Researcher: A surface mixing charged, polar and oily groups poses a chemical problem: a binder must cover the oily parts without stripping polar ones of their partners. Our target is an integrase arm-type DNA-binding domain-containing protein from Rhodobacterales.

Its sequence is: MPSLRLTRKSVDALPLTTAGQEFYRDDILRGFGVRVGTRSKVFFAEGQVDRQTKRVSIGRADVIAVDVARKRALGLLSAMAAGRDPSADRRALRS

The starting nanobody is: QVQLVESGGGLVQAGGSLRLSCGASGTISSIIPMGWYRQASGKQRELVASIFSSGRANYADSVKGRFTISRDNAKNTVYLQMNSLKPEDTAVYYCKAHIIISDDVYPYWGQGTQVTVSS

Backbone model:
């Protein structure tokens, strides 16, 4: 999984895929990254909850600024480090 | 300075095979995807195959099952094995790469190599 500093410029320059998804990690905040598909780029936070890796989507790169996404990722990573599973909380809220 | 150099093009009979190579040189942090595009005379350039650093390969429908893309990350080189060649595969084949340099991403193109498939 390639790493680079995620900025508006670098995220905009990441090539879309023709099929499937490619993942890129932020050099600034460990666990923050962007998932690039055929039509969109989505920021995520990836951490461990009870020794299980969890990846939680934050928002589309064309909707949320990278710096805002990074701050949200920090909150999600902190919650996971404290043993909470933010993906379960988000699913409950949406239902 | 980054350069992409293609090799392996030429003239081949229909049903034959060719292997294209594209090497990247210069000071590079990382190469994300590498791939091949082709342009037949009077037509627009089209994607043939691409391969990401993850090893995920993608192919145009017209070449699936006949062409195989691979990469050697240690040599910064991508290969295109072209089997069961048809006259319709005649084109200039271009290497393209997206490369991370100093935390920015830049596209690079090679100069192109001619592939001619005679009937």
């Amino acid at each position: 999984m390639p790493s680079l500093r995620l900025t508006r410029k670098s995220v905009d320059a990441l090539p879309l895929t023709t099929a499937g998804q490619e993942f890129y990690r932020d050099d600034i905040l460990r666990g923050f990254g962007v998932r690039v598909g055929t039509r969109s780029k989505v920021f995520f936070a990836e951490g461990q909850v009870d020794r299980q890796t969890k990846r939680v989507s934050i928002g589309r790169a064309d909707v949320i600024a990278v710096d805002v996404a990074r701050k949200r990722a920090l909150g999600l990573l902190s919650a996971m480090a404290a043993g909470r599973d933010p993906s379960a909380d988000r699913r409950a809220l949406r239902s | 300075q980054v350069q992409l150099v293609e090799s392996g093009g030429g003239l081949v009979q229909a049903g034959g095979s060719l292997r294209l190579s594209c090497g990247a040189s210069g000071t590079i942090s990382s190469i994300i995807p590498m791939g091949w595009y082709r342009q037949a005379s009077g037509k627009q350039r089209e994607l043939v195959a691409s391969i990401f650093s993850s090893g995920r390969a993608n192919y145009a429908d017209s070449v699936k099952g006949r062409f195989t893309i691979s990469r050697d990350n240690a040599k910064n080189t991508v290969y295109l094995q072209m089997n069961s060649l048809k006259p319709e595969d005649t084109a200039v084949y271009y290497c393209k790469a997206h490369i991370i340099i100093s935390d920015d991403v830049y596209p690079y193109w090679g100069q192109g190599t001619q592939v001619t498939v005679s009937s």

Modeller: The structures and outcomes here are all computed, with no affinity measurement behind them. Residues are numbered sequentially along each chain, without an antibody numbering scheme. Each trial edits the parent sequence, meaning the best nanobody so far. The starting design has no reliable predicted position on the target.

Researcher: Then Ile32, in the binder's CDR1 loop, has no known contacts. How does I32Y change binding?

Modeller: It erodes predicted binding. The model still cannot place the nanobody, so no contact explains the result.

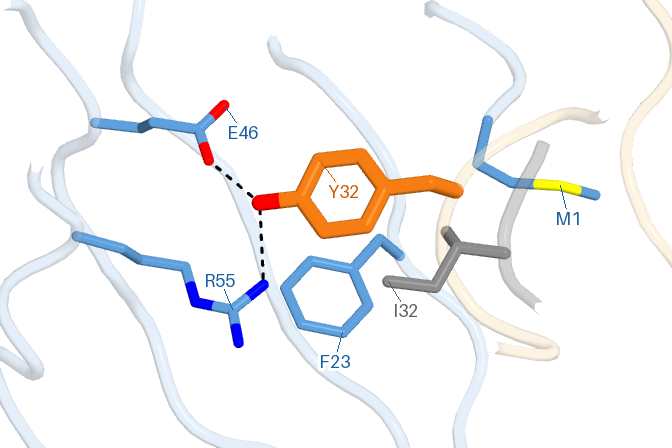
I32Y, with the old binder overlaid on the new pose, shows the old side chain in gray, the new in orange, and target Met1, Phe23, Glu46 and Arg55 in blue. These views use one predicted model apiece and draw its polar contacts as dashes; the text follows the consensus of the predictions, so the two can differ.

Researcher: R56Y replaces a CDR2 arginine, also without assigned partners. Is that variant worse than the parent sequence?

Modeller: Yes, it is predicted to be worse. Trading a positive charge for an aromatic ring leaves the pose unresolved.

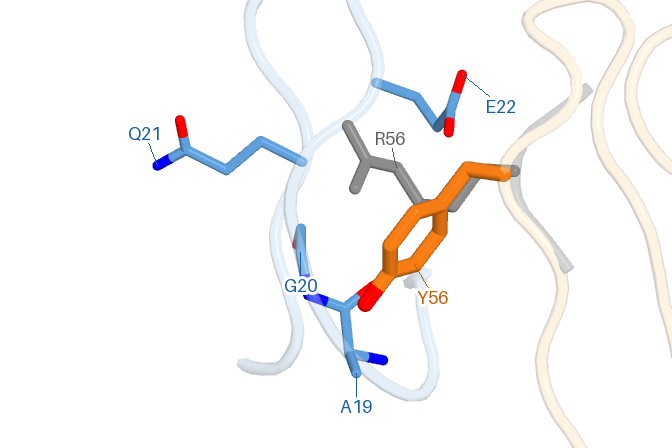
R56Y is shown with target Ala19, Gly20, Gln21 and Glu22.

Researcher: I32L and P33G change two CDR1 neighbours, neither with established contacts. How does this variant bind?

Modeller: More weakly, by prediction, and again without a dependable pose. Glycine may loosen a loop that proline stiffens, but the two edits cannot be judged separately.

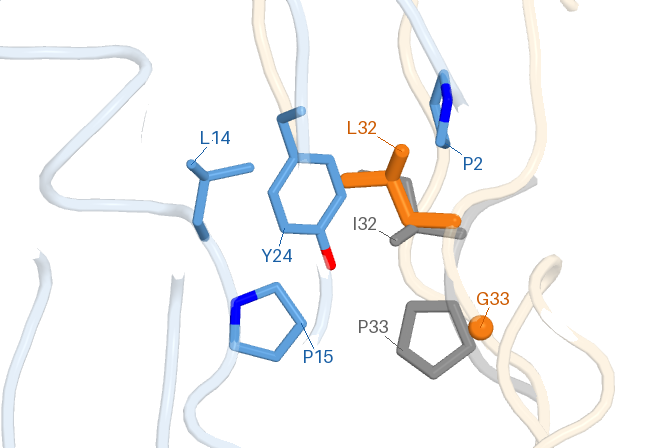
I32L and P33G are shown with target Pro2, Leu14, Pro15 and Tyr24.

Researcher: D103K reverses a charge in CDR3, where Asp103 has no defined partner. What does it do?

Modeller: It boosts predicted binding, and the variant becomes the parent sequence. A clear pose emerges, with Lys103 lying against the target's Arg5 and Asp27. It makes a backbone-to-backbone hydrogen bond with Arg5 and a salt bridge with Asp27. Plausibly, removing a negative charge near Asp27 lets the loop settle.

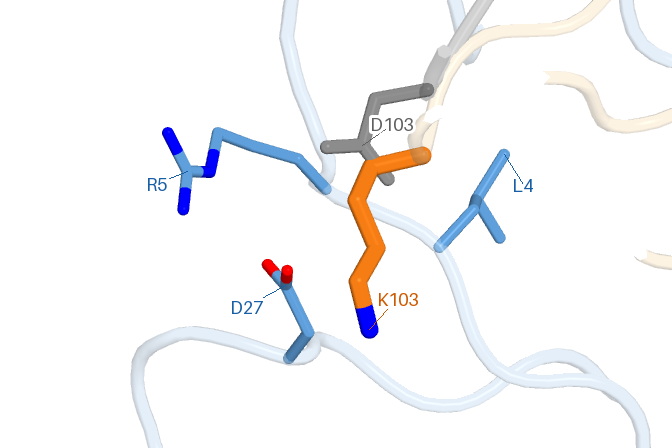
D103K is shown with target Leu4, Arg5 and Asp27.

Researcher: In that pose, the binder's Phe52 in CDR2 rests on target Pro15, Thr17 and Glu22. Is F52S worse?

Modeller: Yes, the prediction is worse, and the pose becomes uncertain. Serine is probably too small to cover the surface beneath the ring.

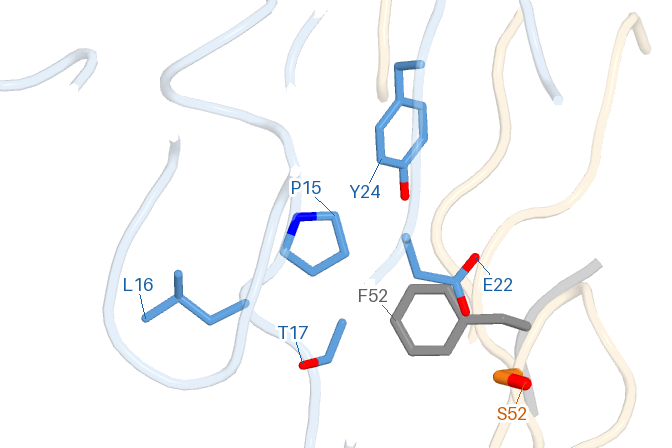
F52S is shown with target Pro15, Leu16, Thr17, Glu22 and Tyr24.

Researcher: H98F and K103Y come together in CDR3. His98 touches the target's Pro15, while Lys103 engages its Arg5 and Asp27. How does the pair compare?

Modeller: It is expected to bind more weakly, with no trustworthy pose. Tyrosine cannot make the lysine's salt bridge, which may matter, but Phe98 could also contribute.

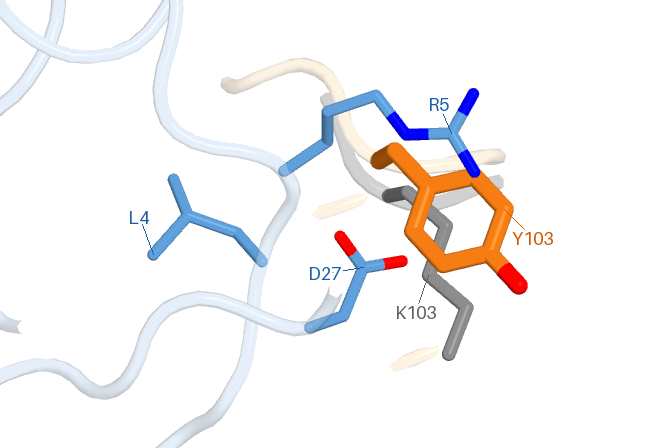
K103Y is shown with target Leu4, Arg5 and Asp27.

Researcher: The binder's Ile32 now sits against target Tyr24. How does I32W affect binding?

Modeller: Predicted binding falls sharply, and the nanobody loses its defined position. Tryptophan may be too bulky here, which would also fit the earlier tyrosine result.

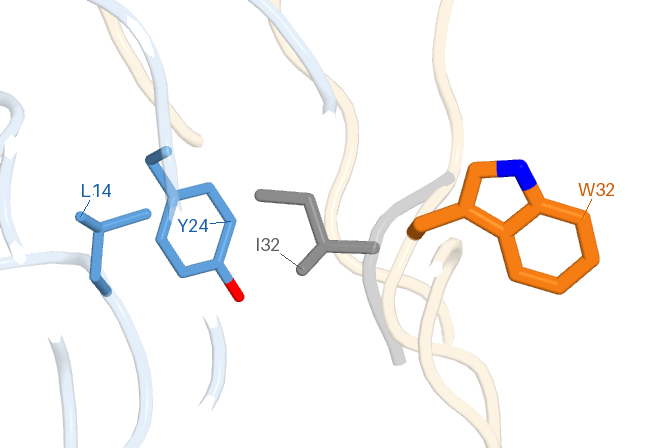
I32W is shown with target Leu14 and Tyr24.

Researcher: Ser54 in CDR2 hydrogen-bonds to the target's Glu22. Is the S54I variant worse?

Modeller: Yes, it is computed to be worse, and no clear pose survives. Isoleucine has no hydroxyl to offer, and probably puts oily bulk beside a carboxylate that needs polar partners.

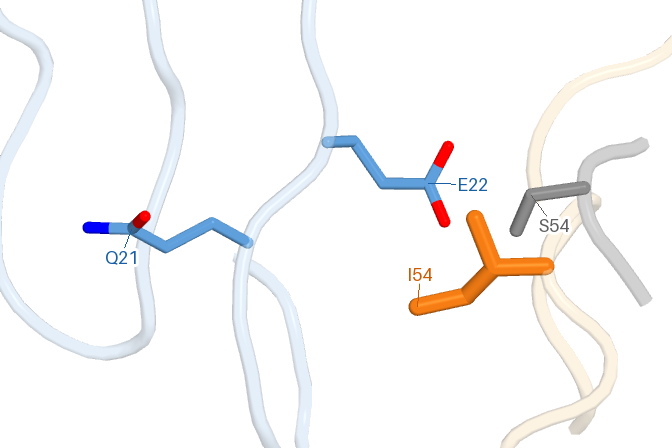
S54I is shown with target Gln21 and Glu22.

Researcher: Asn58, also in CDR2, touches and hydrogen-bonds to target Thr18, and bonds to the backbone of Ala19. How does N58E bind?

Modeller: More tightly in the model, so the edit is carried forward. Glu58 keeps those interactions, adds a bond to the target's Thr18 backbone and leans on Thr17. The binder's Ile32 also reaches target Pro2. A longer side chain with two accepting oxygens likely suits this loop's backbone NH groups and hydroxyl.

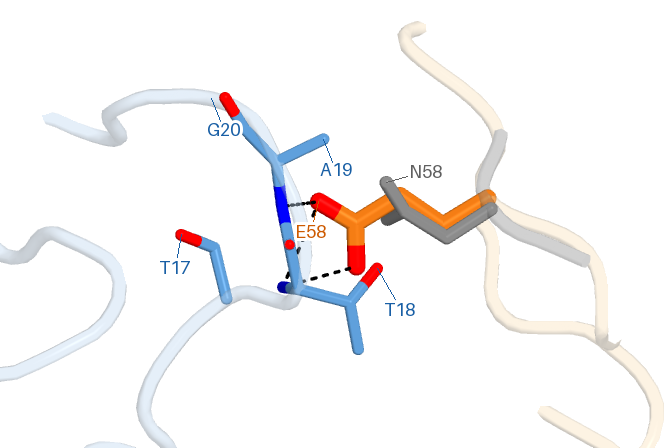
N58E is shown with target Thr17, Thr18, Ala19 and Gly20.

Researcher: The binder's Pro33 and His98 both lie against target Pro15. What do P33N and H98Y do together?

Modeller: They boost predicted binding greatly, and both enter the parent sequence. Tyr98 stays against Pro15, while Asn33 only grazes it. The binder gains contacts elsewhere: Ile32 meets target Pro15, Arg56 bonds to the Ala19 backbone, and Asp104 presses against Lys9. Aromatic rings often pack well on proline, and losing Pro33 may let CDR1 adjust, but neither edit can take sole credit.

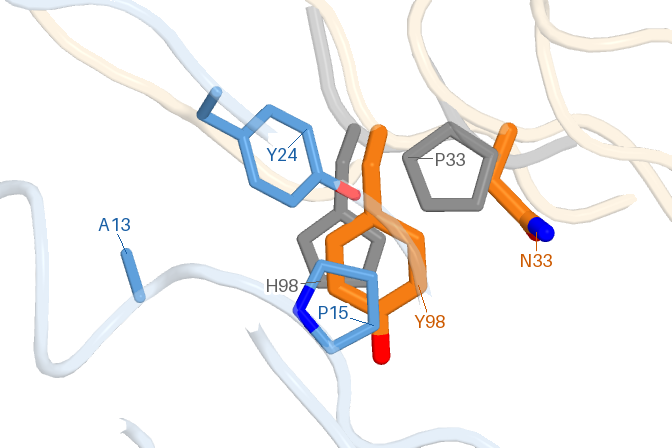
H98Y and P33N are shown with target Ala13, Pro15 and Tyr24.

Researcher: The binder's Phe52 now covers target Thr17 and Glu22. Is F52Q worse?

Modeller: Yes, far worse by prediction. Gln52 touches only Glu22. The binder's Ile32 also loses target Pro2 and Pro15, and its Glu58 loses Thr17. Taken with the serine result, this suggests that a broad nonpolar ring helps seat the neighbouring residues.

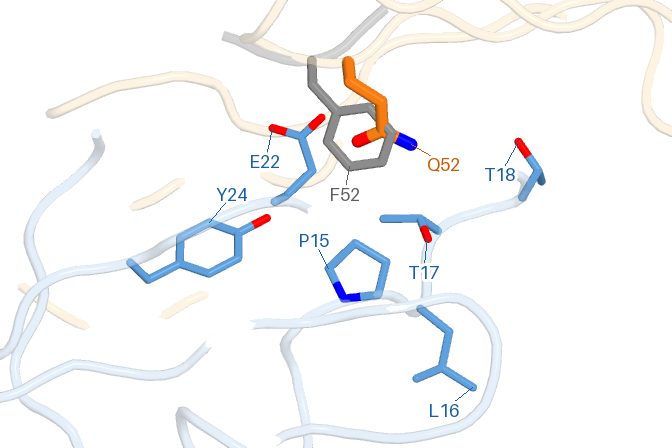
F52Q is shown with target Pro15, Leu16, Thr17, Thr18, Glu22 and Tyr24.

Researcher: E58N restores asparagine where Glu58 contacts target Thr17, Thr18 and Ala19. How does that variant bind?

Modeller: More weakly, the model says. Asn58 holds only Thr18. The binder's Arg56 loses its bond to target Ala19, and Asp104 its packing on Lys9, although Asn33 and Phe52 gain contact with Pro15. Glutamate is thus favored in both backgrounds, probably because it engages more of the loop.

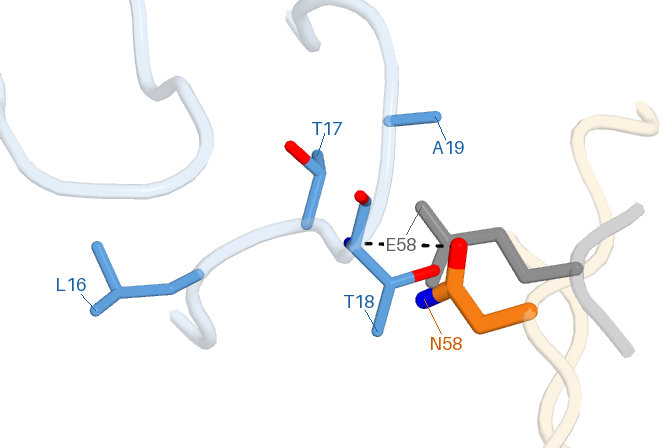
E58N is shown with target Leu16, Thr17, Thr18 and Ala19.

Researcher: Ser53 in CDR2 just brushes the target's Pro2. How does S53R change things?

Modeller: It erodes predicted binding. Arginine gets no better hold on Pro2, while the binder's Glu58 loses its bond to target Ala19 and Asp104 its packing on Lys9. The extra bulk may shift the nanobody, though the local contacts do not show how.

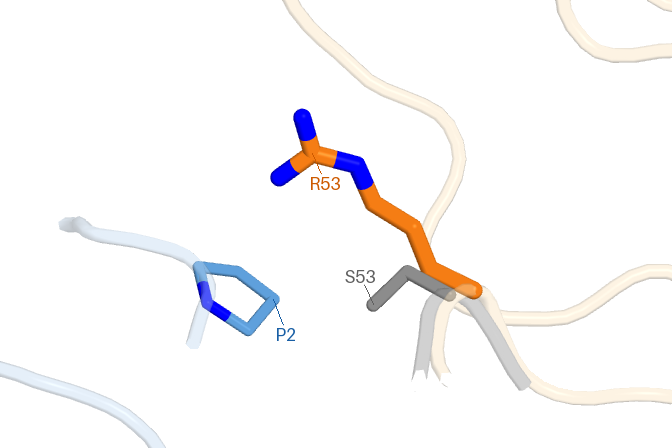
S53R is shown with target Pro2.

Researcher: The binder's Ile32 now nestles among target Pro2, Pro15 and Tyr24. Is I32N worse?

Modeller: Yes, the prediction is far worse, with no settled pose. Asparagine is similar in size but polar, so it likely fits poorly among those rings. With the aromatic results, this points to a need for moderate size and nonpolar character.

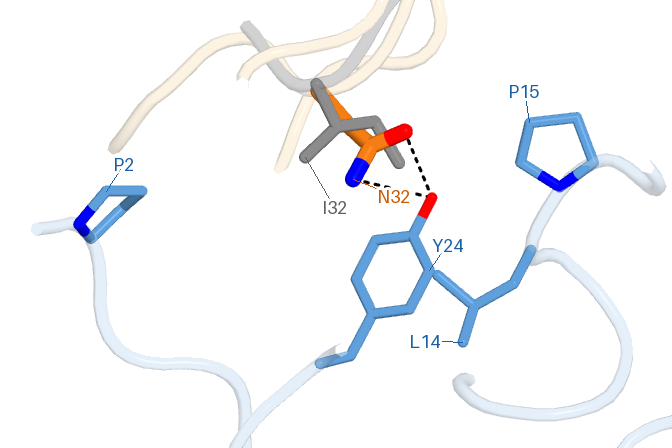
I32N is shown with target Pro2, Leu14, Pro15 and Tyr24.

Researcher: Consider R56N with Y98M. The binder's Arg56 lies along target Thr17 and Gly20, bonds to the Ala19 backbone and forms a salt bridge with Glu22. Its Tyr98 covers target Pro15. How does the variant bind?

Modeller: It is predicted to bind more weakly. Asn56 hydrogen-bonds to Ala19 and Glu22 but lacks the salt bridge and packing. Met98 leaves Pro15 and merely skims target Ala13. Elsewhere, the binder's Phe52 and Lys103 gain contacts, while Ile32, Glu58 and Asp104 each lose one. The missing charge, the missing ring or both could be responsible.

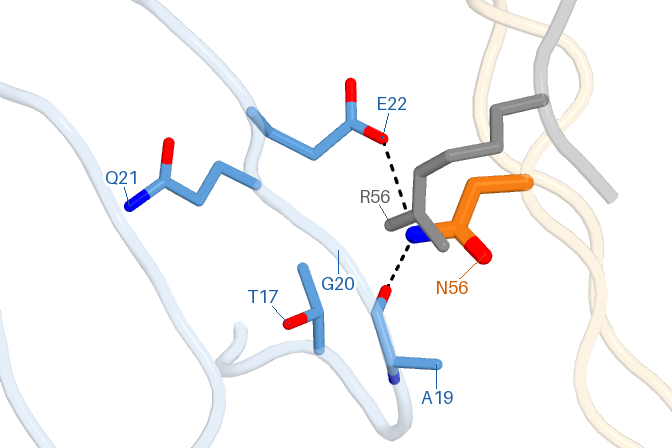
R56N is shown with target Thr17, Ala19, Gly20, Gln21 and Glu22.

Researcher: R56M and Y98V replace the same two residues, starting from the same contacts. What is their effect?

Modeller: Predicted binding drops steeply. Met56 touches target Thr17 and Glu22 without polar bonds, and Val98 still contacts Pro15. The binder's Asp104 loses both its packing and its salt bridge with target Lys9. Oily contact seems a poor substitute for arginine's polar bonds, although the valine may share the blame.

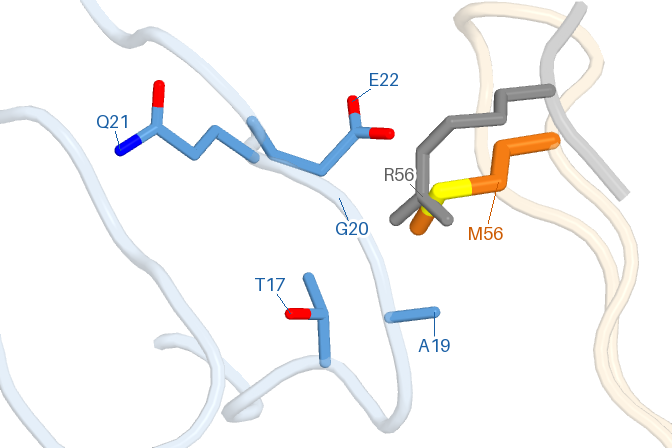
R56M is shown with target Thr17, Ala19, Gly20, Gln21 and Glu22.

Researcher: Tyr106 in CDR3 makes only glancing contact with the target's Lys9. Is Y106F worse?

Modeller: No, the predictions are comparable, and the parent sequence stays. Phe106 has no lasting target contact, and the binder's Asp104 loses its packing on Lys9. Apparently neither that packing nor the hydroxyl matters much.

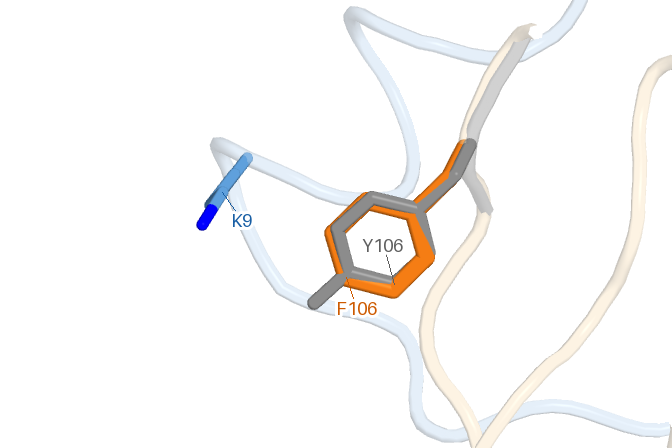
Y106F is shown with target Lys9.

Researcher: Val105 in CDR3 rests on Ala13, in a target helix. How does V105T bind?

Modeller: Far more weakly, as modelled. Thr105 still touches Ala13, but the binder's Asp104 loses its salt bridge and packing with target Lys9. Threonine has nearly valine's shape, so the likely cost is a hydroxyl placed against a nonpolar surface, perhaps unsettling its neighbour.

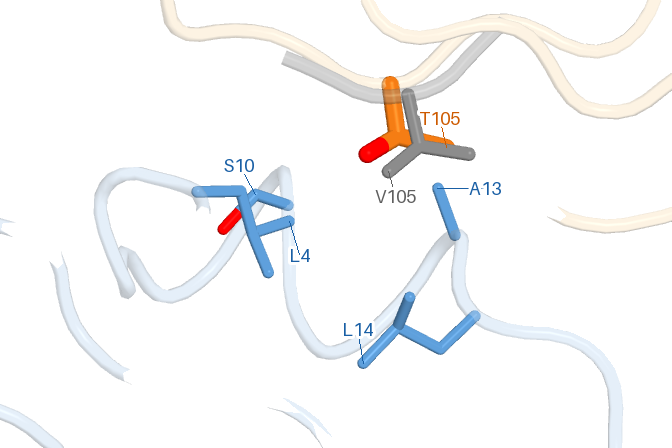
V105T is shown with target Leu4, Ser10, Ala13 and Leu14.

Researcher: Which design is best overall?

Modeller: The one carrying P33N, N58E, H98Y and D103K. It has a well-defined modelled interface and is predicted to bind far better than the start.

Its sequence is: QVQLVESGGGLVQAGGSLRLSCGASGTISSIINMGWYRQASGKQRELVASIFSSGRAEYADSVKGRFTISRDNAKNTVYLQMNSLKPEDTAVYYCKAYIIISKDVYPYWGQGTQVTVSS

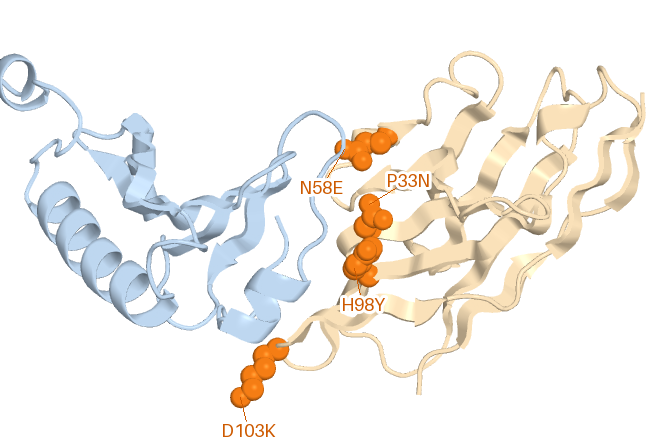
The final complex shows the target in pale blue, the binder in pale orange, and side chains that differ from the start as orange spheres.

Researcher: What does this target want from a binder?

Modeller: The predictions favor nonpolar packing supported by well-matched polar groups. For packing, they favor the binder's Ile32 among target Pro2, Pro15 and Tyr24, Phe52 over Thr17 and Glu22, and Val105 on Ala13. Tyr98 on target Pro15 belongs here too, though its benefit is only seen together with Asn33.

In CDR2, they favor a small hydrogen-bond donor at 54 and arginine at 56, both facing target Glu22, with glutamate at 58 accepting bonds from Thr18 and Ala19. In CDR3, they favor Asp104 paired with target Lys9, and lysine over aspartate at 103. In the final model, Lys103 keeps its backbone bond to target Arg5 despite their like charges, but no longer bridges to Asp27, so its advantage cannot rest on that salt bridge alone.

The predictions argue against large aromatics or asparagine at 32, smaller polar residues at 52, arginine at 53, oily bulk at 54, tyrosine or probably other uncharged residues at 56, and a hydroxyl at 105.